The target is an acyl-CoA thioesterase from Negativicutes.

Target sequence: MEKETIIENLRALYHTNPFVRLLDIFIDDAGPGIAKSHMVVRPELVNMAGYLHGGALETLVDNLCGVAGRTLGKDVVTQNISLSYIKNIKEGDTAHAEVHVLHSGSHTLVMKFDAVSDSGALLCEGTATMFVMRTDENFTNIWDEGSSSIG

Starting binder sequence: QKLTGEAAVRWYLSRAAILGLPIEEAKFDEMFREELSEDEKRKALELLREFAVEAEEYLRRYGQ

Predicted complex (target, then binder):
Amino acid sequence: MEKETIIENLRALYHTNPFVRLLDIFIDDAGPGIAKSHMVVRPELVNMAGYLHGGALETLVDNLCGVAGRTLGKDVVTQNISLSYIKNIKEGDTAHAEVHVLHSGSHTLVMKFDAVSDSGALLCEGTATMFVMRTDENFTNIWDEGSSSIG
Amino acid sequence: QKLTGEAAVRWYLSRAAILGLPIEEAKFDEMFREELSEDEKRKALELLREFAVEAEEYLRRYGQ
């Protein structure tokens, strides 16, 4: 199956989640243990000072950790997320998040993440530990495009 | 912990999305028939239908 089809299917799955729709989180890319997403800073997402709400930025990253787990055939819940807020952005800018799985165990995934603005300013970075609720025992390596196109 | 119908549906849909499998109630039932009570199964099938419609509408409107 083509990578673009997988990503479109993930977007459709994501659309069923009302909280993800509320923040308008969009999946840009996915691969084995890697996921990317963005969120436009709408007026509803700013804090009292007019900057992107830290909770909204954290949600973007937390959701993306779940997506990265799914790329490895694992259903996960967040055990711990440690996030440092660095620079911030205002309405009209966009937060671009990226998650990488560093360790994929039977019970635990360890991930790193960051988010940057449109101009490349670092908004946050950190790590997450995810608890594995379920693994697909029949998971096929869907990211290996070296497989026969006939098979 | 007891598996809820919602958790089962979300696992099934996530698996179907990643593997490019069609969403089929019979396949869902087969996968979870021994893990869900009859009441949780009924709730799960309603939710599966709802999410399947939402996902299909999204792909029809914004997909390729």
């Amino acid at each position: 199956m083509e990578k673009e089809t997988i990503i479109e299917n993930l977007r459709a799955l994501y659309h069923t989640n009302p909280f993800v729709r509320l923040l308008d989180i969009f999946i840009d890319d996915a691969g084995p243990g890697i996921a990317k997403s963005h969120m436009v800073v709408r007026p509803e997402l700013v804090n009292m000072a007019g900057y992107l709400h830290g909770g909204a930025l954290e949600t973007l990253v937390d959701n993306l950790c779940g997506v990265a787990g799914r790329t490895l055939g694992k259903d996960v819940v967040t055990q711990n997320i440690s996030l440092s807020y660095i620079k911030n952005i205002k309405e009209g800018d966009t937060a671009h998040a990226e998650v990488h799985v560093l360790h994929s165990g039977s019970h635990t995934l360890v991930m790193k993440f960051d988010a940057v603005s449109d101009s490349g300013a670092l908004l946050c970075e950190g790590t997450a530990t995810m608890f594995v609720m379920r693994t697909d025992e029949n998971f096929t390596n869907i990211w290996d495009e070296g497989s026969s196109s006939i098979g | 912990q007891k598996l809820t119908g919602e958790a089962a549906v979300r696992w099934y849909l996530s698996r179907a999305a990643i593997l490019g499998l069609p969403i089929e109630e019979a396949k869902f039932d087969e996968m979870f028939r021994e893990e869900l009570s009859e009441d949780e199964k009924r709730k799960a099938l309603e939710l599966l239908r709802e999410f399947a419609v939402e996902a299909e509408e999204y792909l029809r409107r914004y997909g390729q």

Everything said here about structure and binding comes from computational predictions, and none of it was measured.

The first candidate carried Y58W, which seemed to hurt predicted binding. Tyr58, on the binder's fourth helix, had rested against the target's Arg11, Ala12 and His15. With tryptophan there, the binder could not be placed reliably. The larger ring may have been a poor fit for this patch, so aromatic character alone did not appear sufficient. The parent sequence, meaning the best design so far, kept Tyr58.

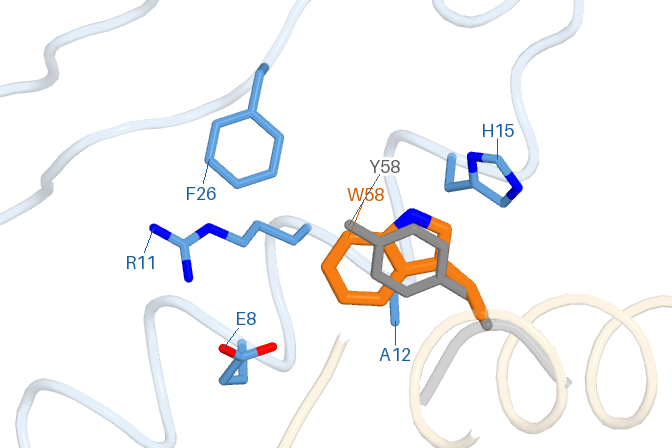
Y58W beside the target's Arg11, Ala12 and His15, with the old side chain in gray, the new one in orange and target residues in blue. Here and below, any dashes link polar atoms that lie close in one sampled model; the description keeps to bonds found in a majority of the models.

With I18P, the binder was predicted to underperform the parent sequence. Ile18, on the first helix, had nestled among the target's Leu10, Arg70, Phe139 and Ile142, a largely hydrophobic group well suited to a branched aliphatic side chain. The proline version had no dependable binding mode. Proline offers less reach and cannot donate a backbone hydrogen bond, so it may have disturbed both packing and helix. Ile18 stayed.

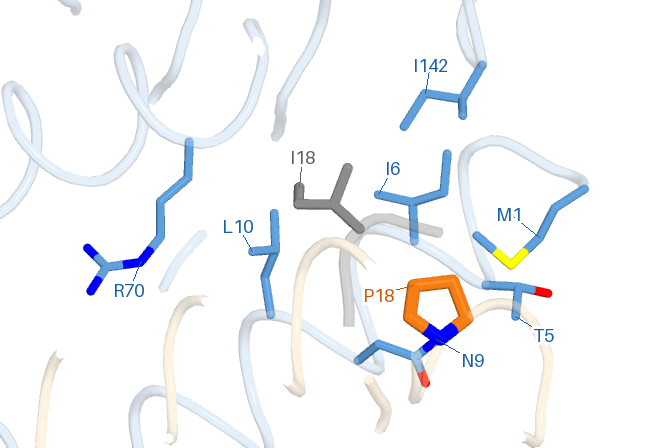
I18P laid onto the parent's pose, near the target's Asn9, Leu10, Arg70 and Ile142.

For Q1S, the computed change in binding was an increase. Neither glutamine nor serine at the binder's N-terminus held a lasting contact with the target. Elsewhere, the binder's Arg10 gained a hydrogen bond to the backbone of the target's Thr16, although the contacts did not show how a terminal swap would bring that about. This candidate became the parent sequence.

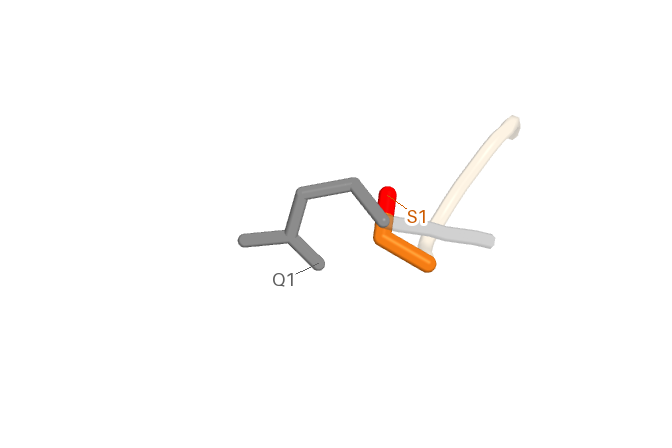
Q1S, with no target residue close enough to be drawn.

The binder with E54Y and A55K was expected to bind much less avidly than the parent sequence. On the fourth helix, Glu54 had formed a salt bridge with the target's Arg21, and Ala55 had sat against the target's Ala12. The candidate removed an acid and enlarged two neighboring side chains, and no reliable complex emerged. Neither swap could be blamed individually, and the pair was dropped.

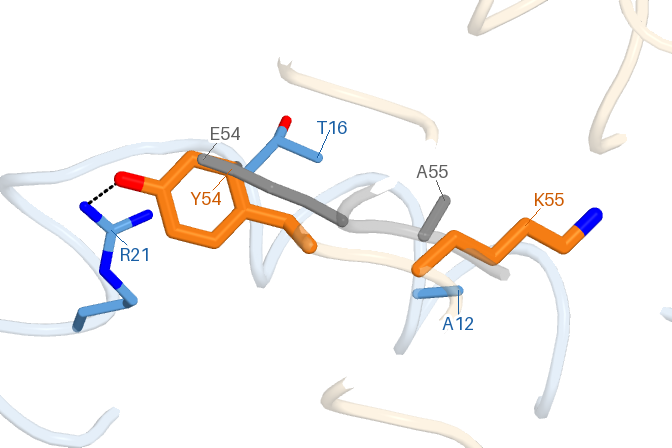
E54Y and A55K with the target's Ala12, Thr16 and Arg21.

R15A seemed to hurt predicted binding severely. Arg15, on the binder's first helix, had lain against the target's Asp136 and formed a salt bridge with it. Alanine has neither the charge nor the length to do this, and the binder's placement became uncertain. This single swap suggested that pairing with Asp136 was an important anchor, and Arg15 was retained.

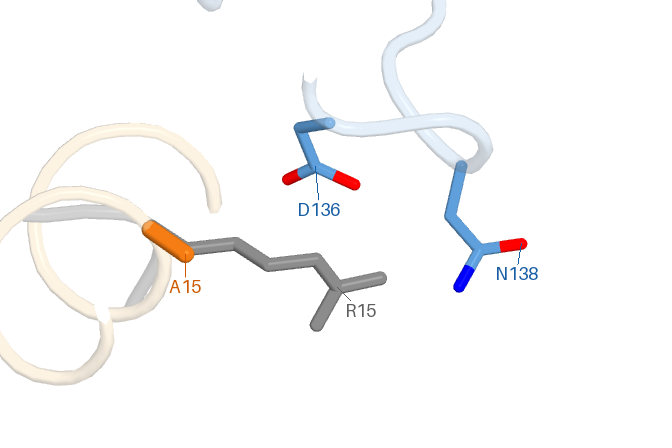
R15A near the target's Asp136 and Asn138.

A candidate combining E6I and E54Y fell far short of the parent sequence in the predictions. The binder's Glu6, on the first helix, had no regular partner on the target, whereas Glu54 had paired with the target's Arg21. No trustworthy pose was found. Losing two acids could have altered the binder's surface as well as that pairing, but the effects were inseparable. Neither swap was kept.

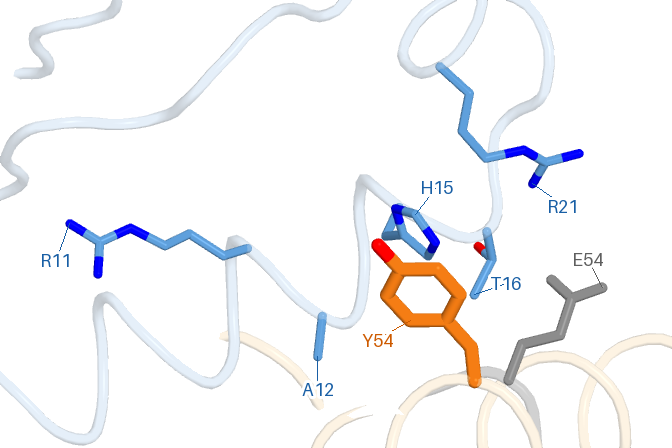
E54Y laid onto the parent's pose, with the target's His15, Thr16 and Arg21.

The computed effect of E35A was a decrease in binding. Glu35, on the binder's third helix, had made a salt bridge with the target's Arg134, and alanine made no lasting contact in its place. The binder still docked, which suggested that this charge pair strengthened the interface without being essential to the pose. The parent sequence kept its glutamate.

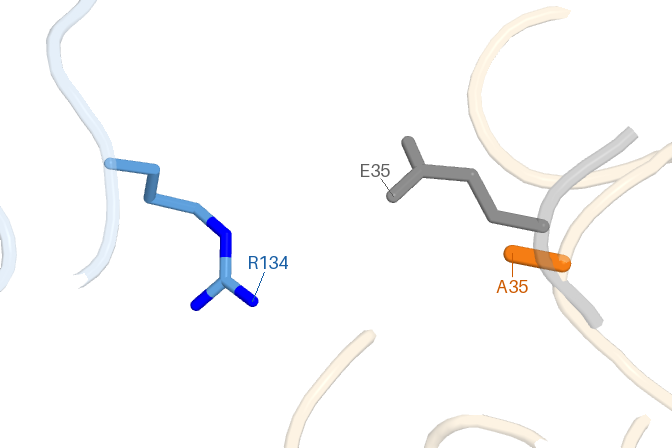
E35A opposite the target's Arg134.

With L13Y, R15K and E54Y together, the binder was expected to hold the target far less tightly than the parent sequence did. The binder's Leu13 had only grazed the target's own Leu13, while Arg15 and Glu54 had formed salt bridges with the target's Asp136 and Arg21. The candidate could not be docked with confidence. It added bulk at a marginal contact and altered both charge pairs, so the cause remained unresolved. All three swaps were discarded.

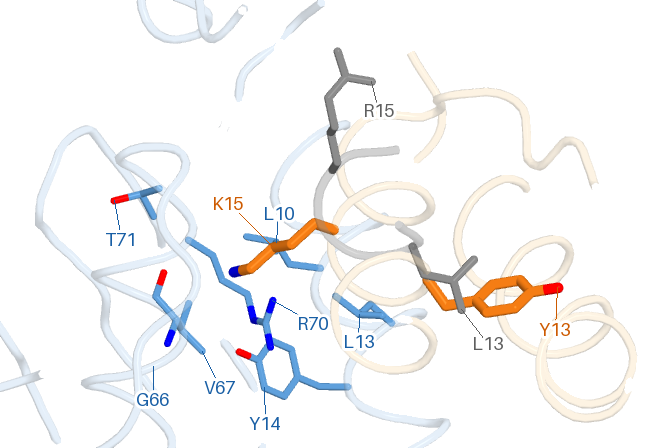
R15K and L13Y laid onto the parent's pose, with the target's Leu10, Leu13, Tyr14 and Arg70.

The combination of A55K, R60E and R61E appeared to weaken predicted binding. Where Ala55 had packed against the target's Ala12, lysine only brushed Asn9 and Ala12. Positions 60 and 61, further along the fourth helix, had no persistent target contact with either charge. The binder's Phe51 gained packing against the target's Leu13, but its Arg10 lost hydrogen bonding to Thr16 and its Trp11 lost touch with Lys74. Those losses may have outweighed the gain, though no single swap could be held responsible. The parent sequence stood.

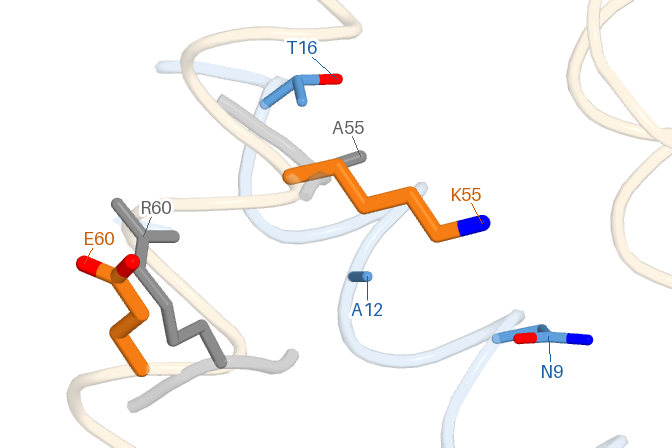
A55K and R60E, with the target's Asn9, Ala12 and Thr16.

A44V left the binder performing far below the parent sequence in the predictions. Ala44, on the fourth helix, had made no sustained contact with the target, yet valine there left the complex without a credible pose. Interface contacts did not explain this. Valine is bulkier and less favorable in helices than alanine, so it may have disturbed the binder's own fold. Ala44 was kept.

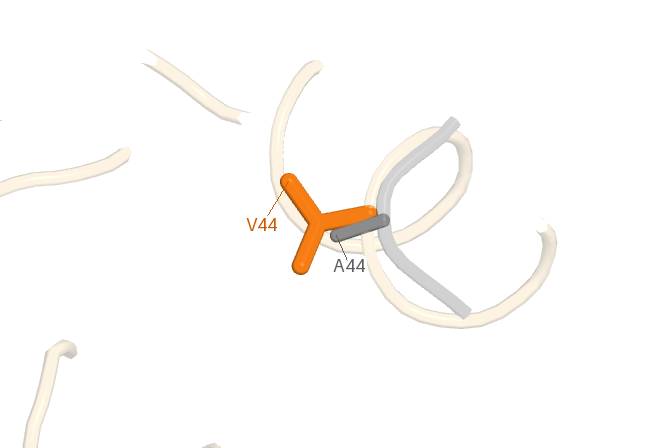
A44V, with no target residue within drawing range.

For W11M, the predicted change was a large decrease in binding. Trp11, on the binder's first helix, had spread across two target segments, Gly73 to Asp75 and Arg134 to Asp136. With methionine, no binding mode could be trusted. A broad, rigid ring probably suited this polar surface in a way that a slender, flexible chain could not, and tryptophan remained.

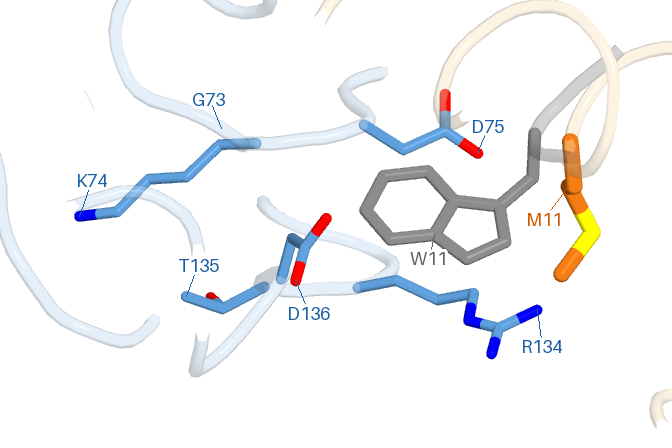
W11M with the target's Gly73, Lys74, Asp75, Arg134, Thr135 and Asp136.

The binder carrying R15K and E54Y was predicted to bind much more weakly than the parent sequence. The original residues had formed salt bridges with the target's Asp136 and Arg21, and the altered binder again lacked a reliable pose. L13Y was therefore not needed for the kind of loss seen with the earlier triple swap, but the shares of Lys15 and Tyr54 were still unknown. The pair was set aside.

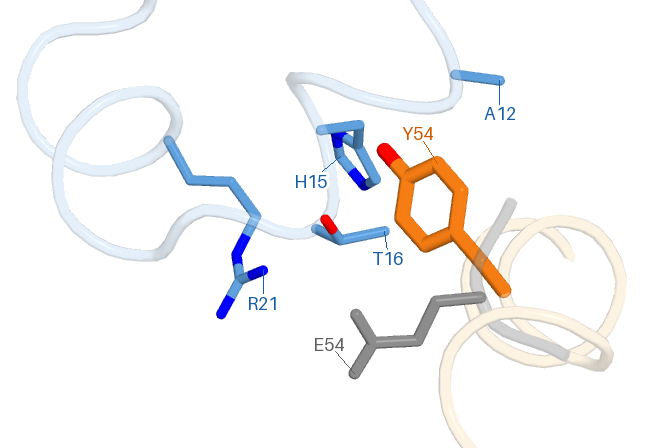
E54Y laid onto the parent's pose, beside the target's Ala12, His15, Thr16 and Arg21.

F28N, E54Y and Y62R together seemed to help predicted binding. In place of the glutamate's salt bridge, Tyr54 hydrogen-bonded to the target's Arg21 and to both the side chain and backbone of His15, while packing against His15 and Thr16. Arg62 reached the target's Phe26, which Tyr62 had not engaged. Position 28, on the second helix, stayed out of contact.

Elsewhere, the binder's Ala17 and Ile18 gained packing against the target's Leu13, and Ile18 made a backbone hydrogen bond with Asn9. The binder's Arg10 let go of Thr16, and its Trp11 left Lys74. Tyrosine's mix of ring and hydroxyl plausibly suited this site, but every earlier candidate containing it had fared badly, so its value apparently depended on the accompanying swaps. All three entered the parent sequence.

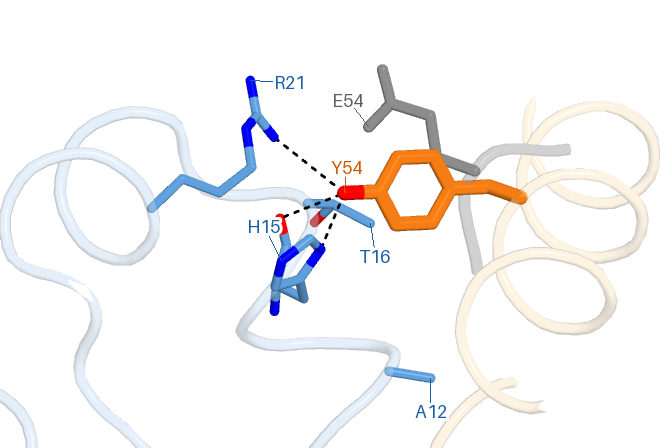
E54Y among the target's Ala12, His15, Thr16 and Arg21.

With T4S and P22D, the binder was computed to outperform the parent sequence. Both positions lay in binder loops, and neither held a target contact before or after. The binder's Arg15 lost its packing against the target's Asp136 but kept the salt bridge. The contacts did not account for the gain, which may have come from loop conformation or surface charge. Both swaps were carried forward.

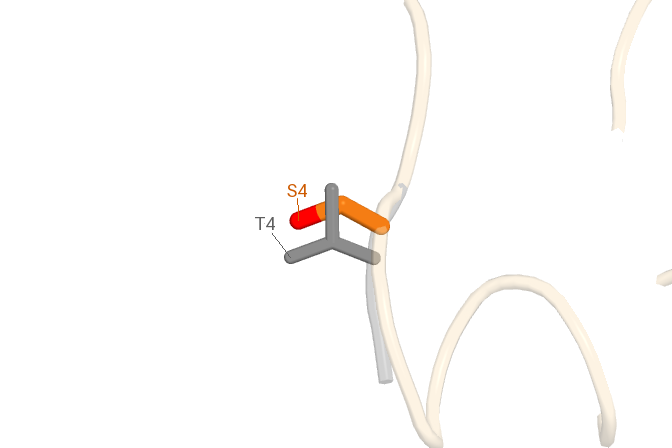
T4S, with no target residue near enough to appear.

The predicted result of S1P, W11I and L19M was a steep drop in binding. Pro1 lost the serine's faint contact with the target's Met133 and Arg134. Ile11 touched Arg134, as tryptophan had, and also Asp75, while Met19 met the same Phe139 and Ile142 as leucine. The binder's Arg15 regained packing on Asp136, and its Met31 shifted from Asp136 to Arg134. These modest differences did not explain so large a drop. Losing the Trp11 ring would fit the W11M result, but that swap was not isolated here. The candidate was dropped.

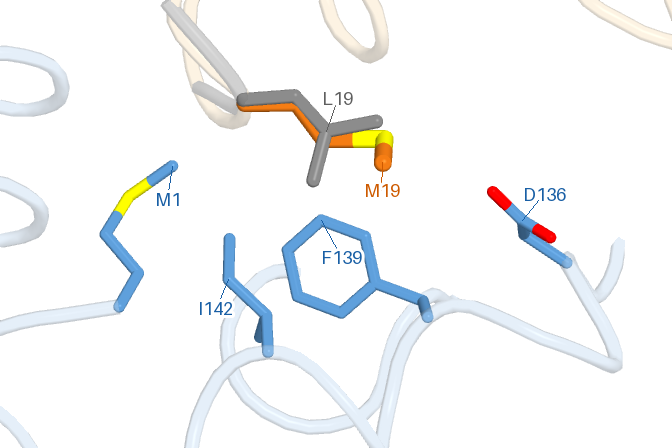
L19M near the target's Asp136, Phe139 and Ile142.

Restoring three starting residues through S1Q, Y54E and R62Y gave a binder expected to bind less avidly than the parent sequence. Glu54 merely rested on the target's Thr16, without the tyrosine's hydrogen bonds or its own former salt bridge. Tyr62 lost the contact with Phe26, though it also removed a positive charge from beside the target's Arg11. Gln1 made a backbone hydrogen bond with Arg134. The binder's Arg15 and Glu35 gained packing on Asp136 and Arg134 respectively, while its Met31 left Asp136. The result supported keeping Ser1, Tyr54 and Arg62 as a group.

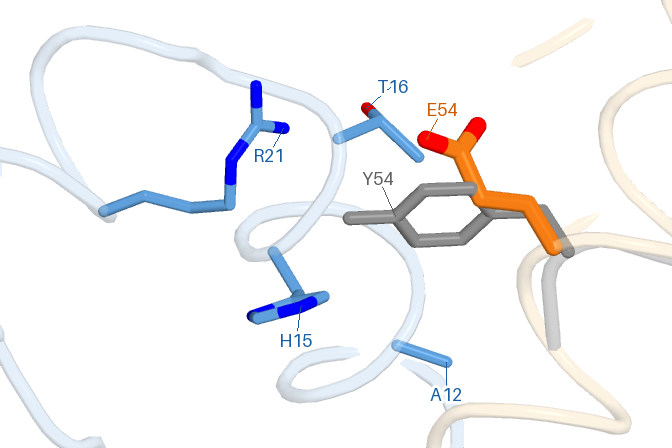
Y54E facing the target's Ala12, His15, Thr16 and Arg21.

R15K on its own seemed to hurt predicted binding. Lysine preserved the salt bridge with the target's Asp136 and packed against it too, although the binder's Met31 lost contact with that residue. Positive charge alone thus appeared insufficient. Arginine's longer reach and flat guanidinium group may have given a better geometry against the carboxylate, and it stayed.

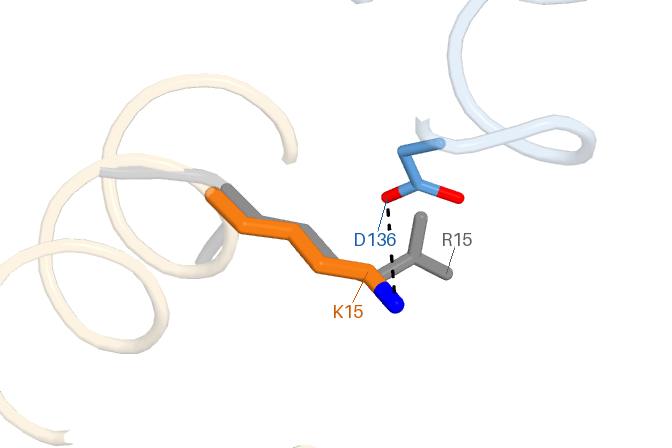
R15K beside the target's Asp136.

The R15S binder also underperformed the parent sequence in the predictions. Serine touched the target's Asp136 and hydrogen-bonded to it, but could not form a salt bridge. The binder's Leu19 and Asp29 picked up contacts with the target's Asn138, and its Met31 with Arg134, while Tyr54 lost its hydrogen bond to Arg21. A short, neutral donor apparently could not replace arginine, even with new contacts nearby. Arg15 was retained.

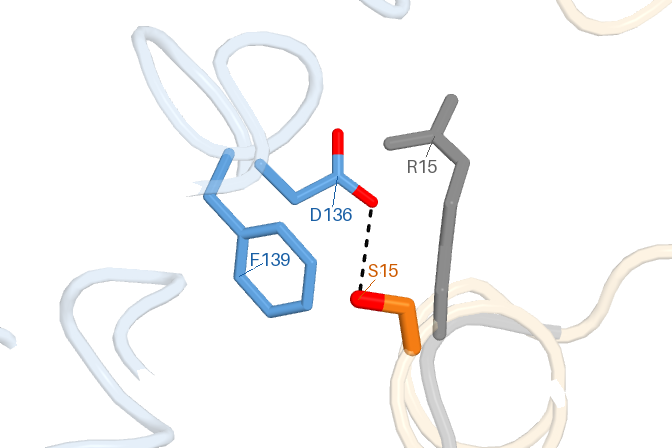
R15S with the target's Asp136 and Phe139.

For A55K alone, the computed change in binding was an increase. Ala55 had by then been only skimming the target's Ala12. Lysine packed against it and reached Asn9 to form a hydrogen bond, a plausible use of its long aliphatic stem and polar tip. The binder's Leu21 and Glu35 gained packing on the target's Ile150 and Arg134 respectively, while its Met31 left Asp136. Lys55 had appeared in two losing candidates on an earlier parent sequence, so its benefit may have depended on context. Here it was kept.

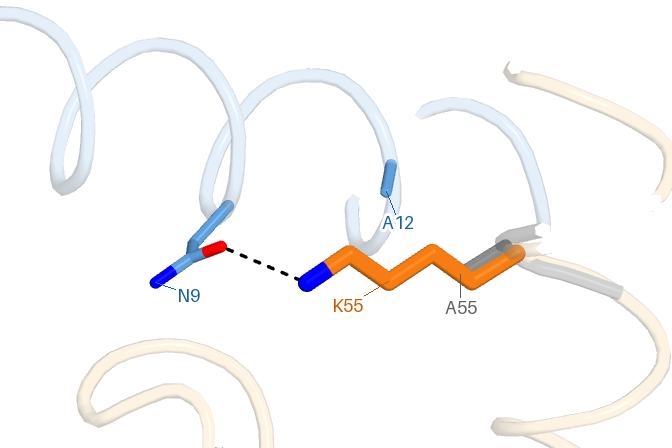
A55K next to the target's Asn9 and Ala12.

That candidate was the best overall, with a confidently modelled interface and predicted binding far better than the starting design's. It carried Q1S, T4S, P22D, F28N, E54Y, A55K and Y62R.

Final binder sequence: SKLSGEAAVRWYLSRAAILGLDIEEAKNDEMFREELSEDEKRKALELLREFAVYKEEYLRRRGQ

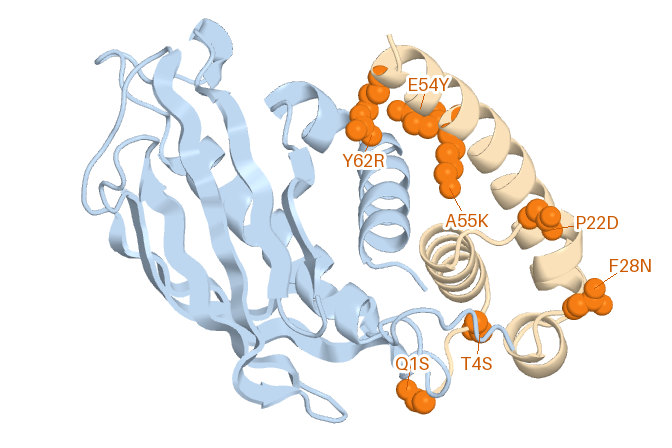
The final complex, with the target in pale blue, the binder in pale orange and side chains that differ from the start as orange spheres.

For this target, the predictions favored a binder that held two regions together. The first was served mainly by the binder's first helix, with the broad ring of Trp11 against the target's Arg134, arginine at position 15 paired with Asp136, and Ser14 hydrogen-bonded to Arg70. The aliphatic Ile18 and Leu19 covered the hydrophobic patch of Leu10, Leu13, Phe139 and Ile142. From the third helix, Glu35 supplied an acid for Arg134.

The second region ran along the target's Glu8 to Arg21 and met the binder's fourth helix. There the predictions favored aromatic packing from Phe51 and Tyr58, a hydrogen-bonding ring at position 54 for His15 and Arg21, and a long donor at position 55 for Asn9. In the final model, Arg62 lay against the target's Phe26 and formed a salt bridge with Glu8, despite the like charge of nearby Arg11. Tyr54 and Lys55 looked favorable only in some sequence backgrounds.

The predictions argued against replacing Trp11 with a smaller aliphatic residue, trading Arg15 for alanine, serine or even lysine, placing proline at position 18, removing the acid at position 35 and enlarging Tyr58 to tryptophan. They also discouraged treating positions outside the interface as neutral, since valine at position 44 was very costly while swaps at the N-terminus and in the loops improved predicted binding.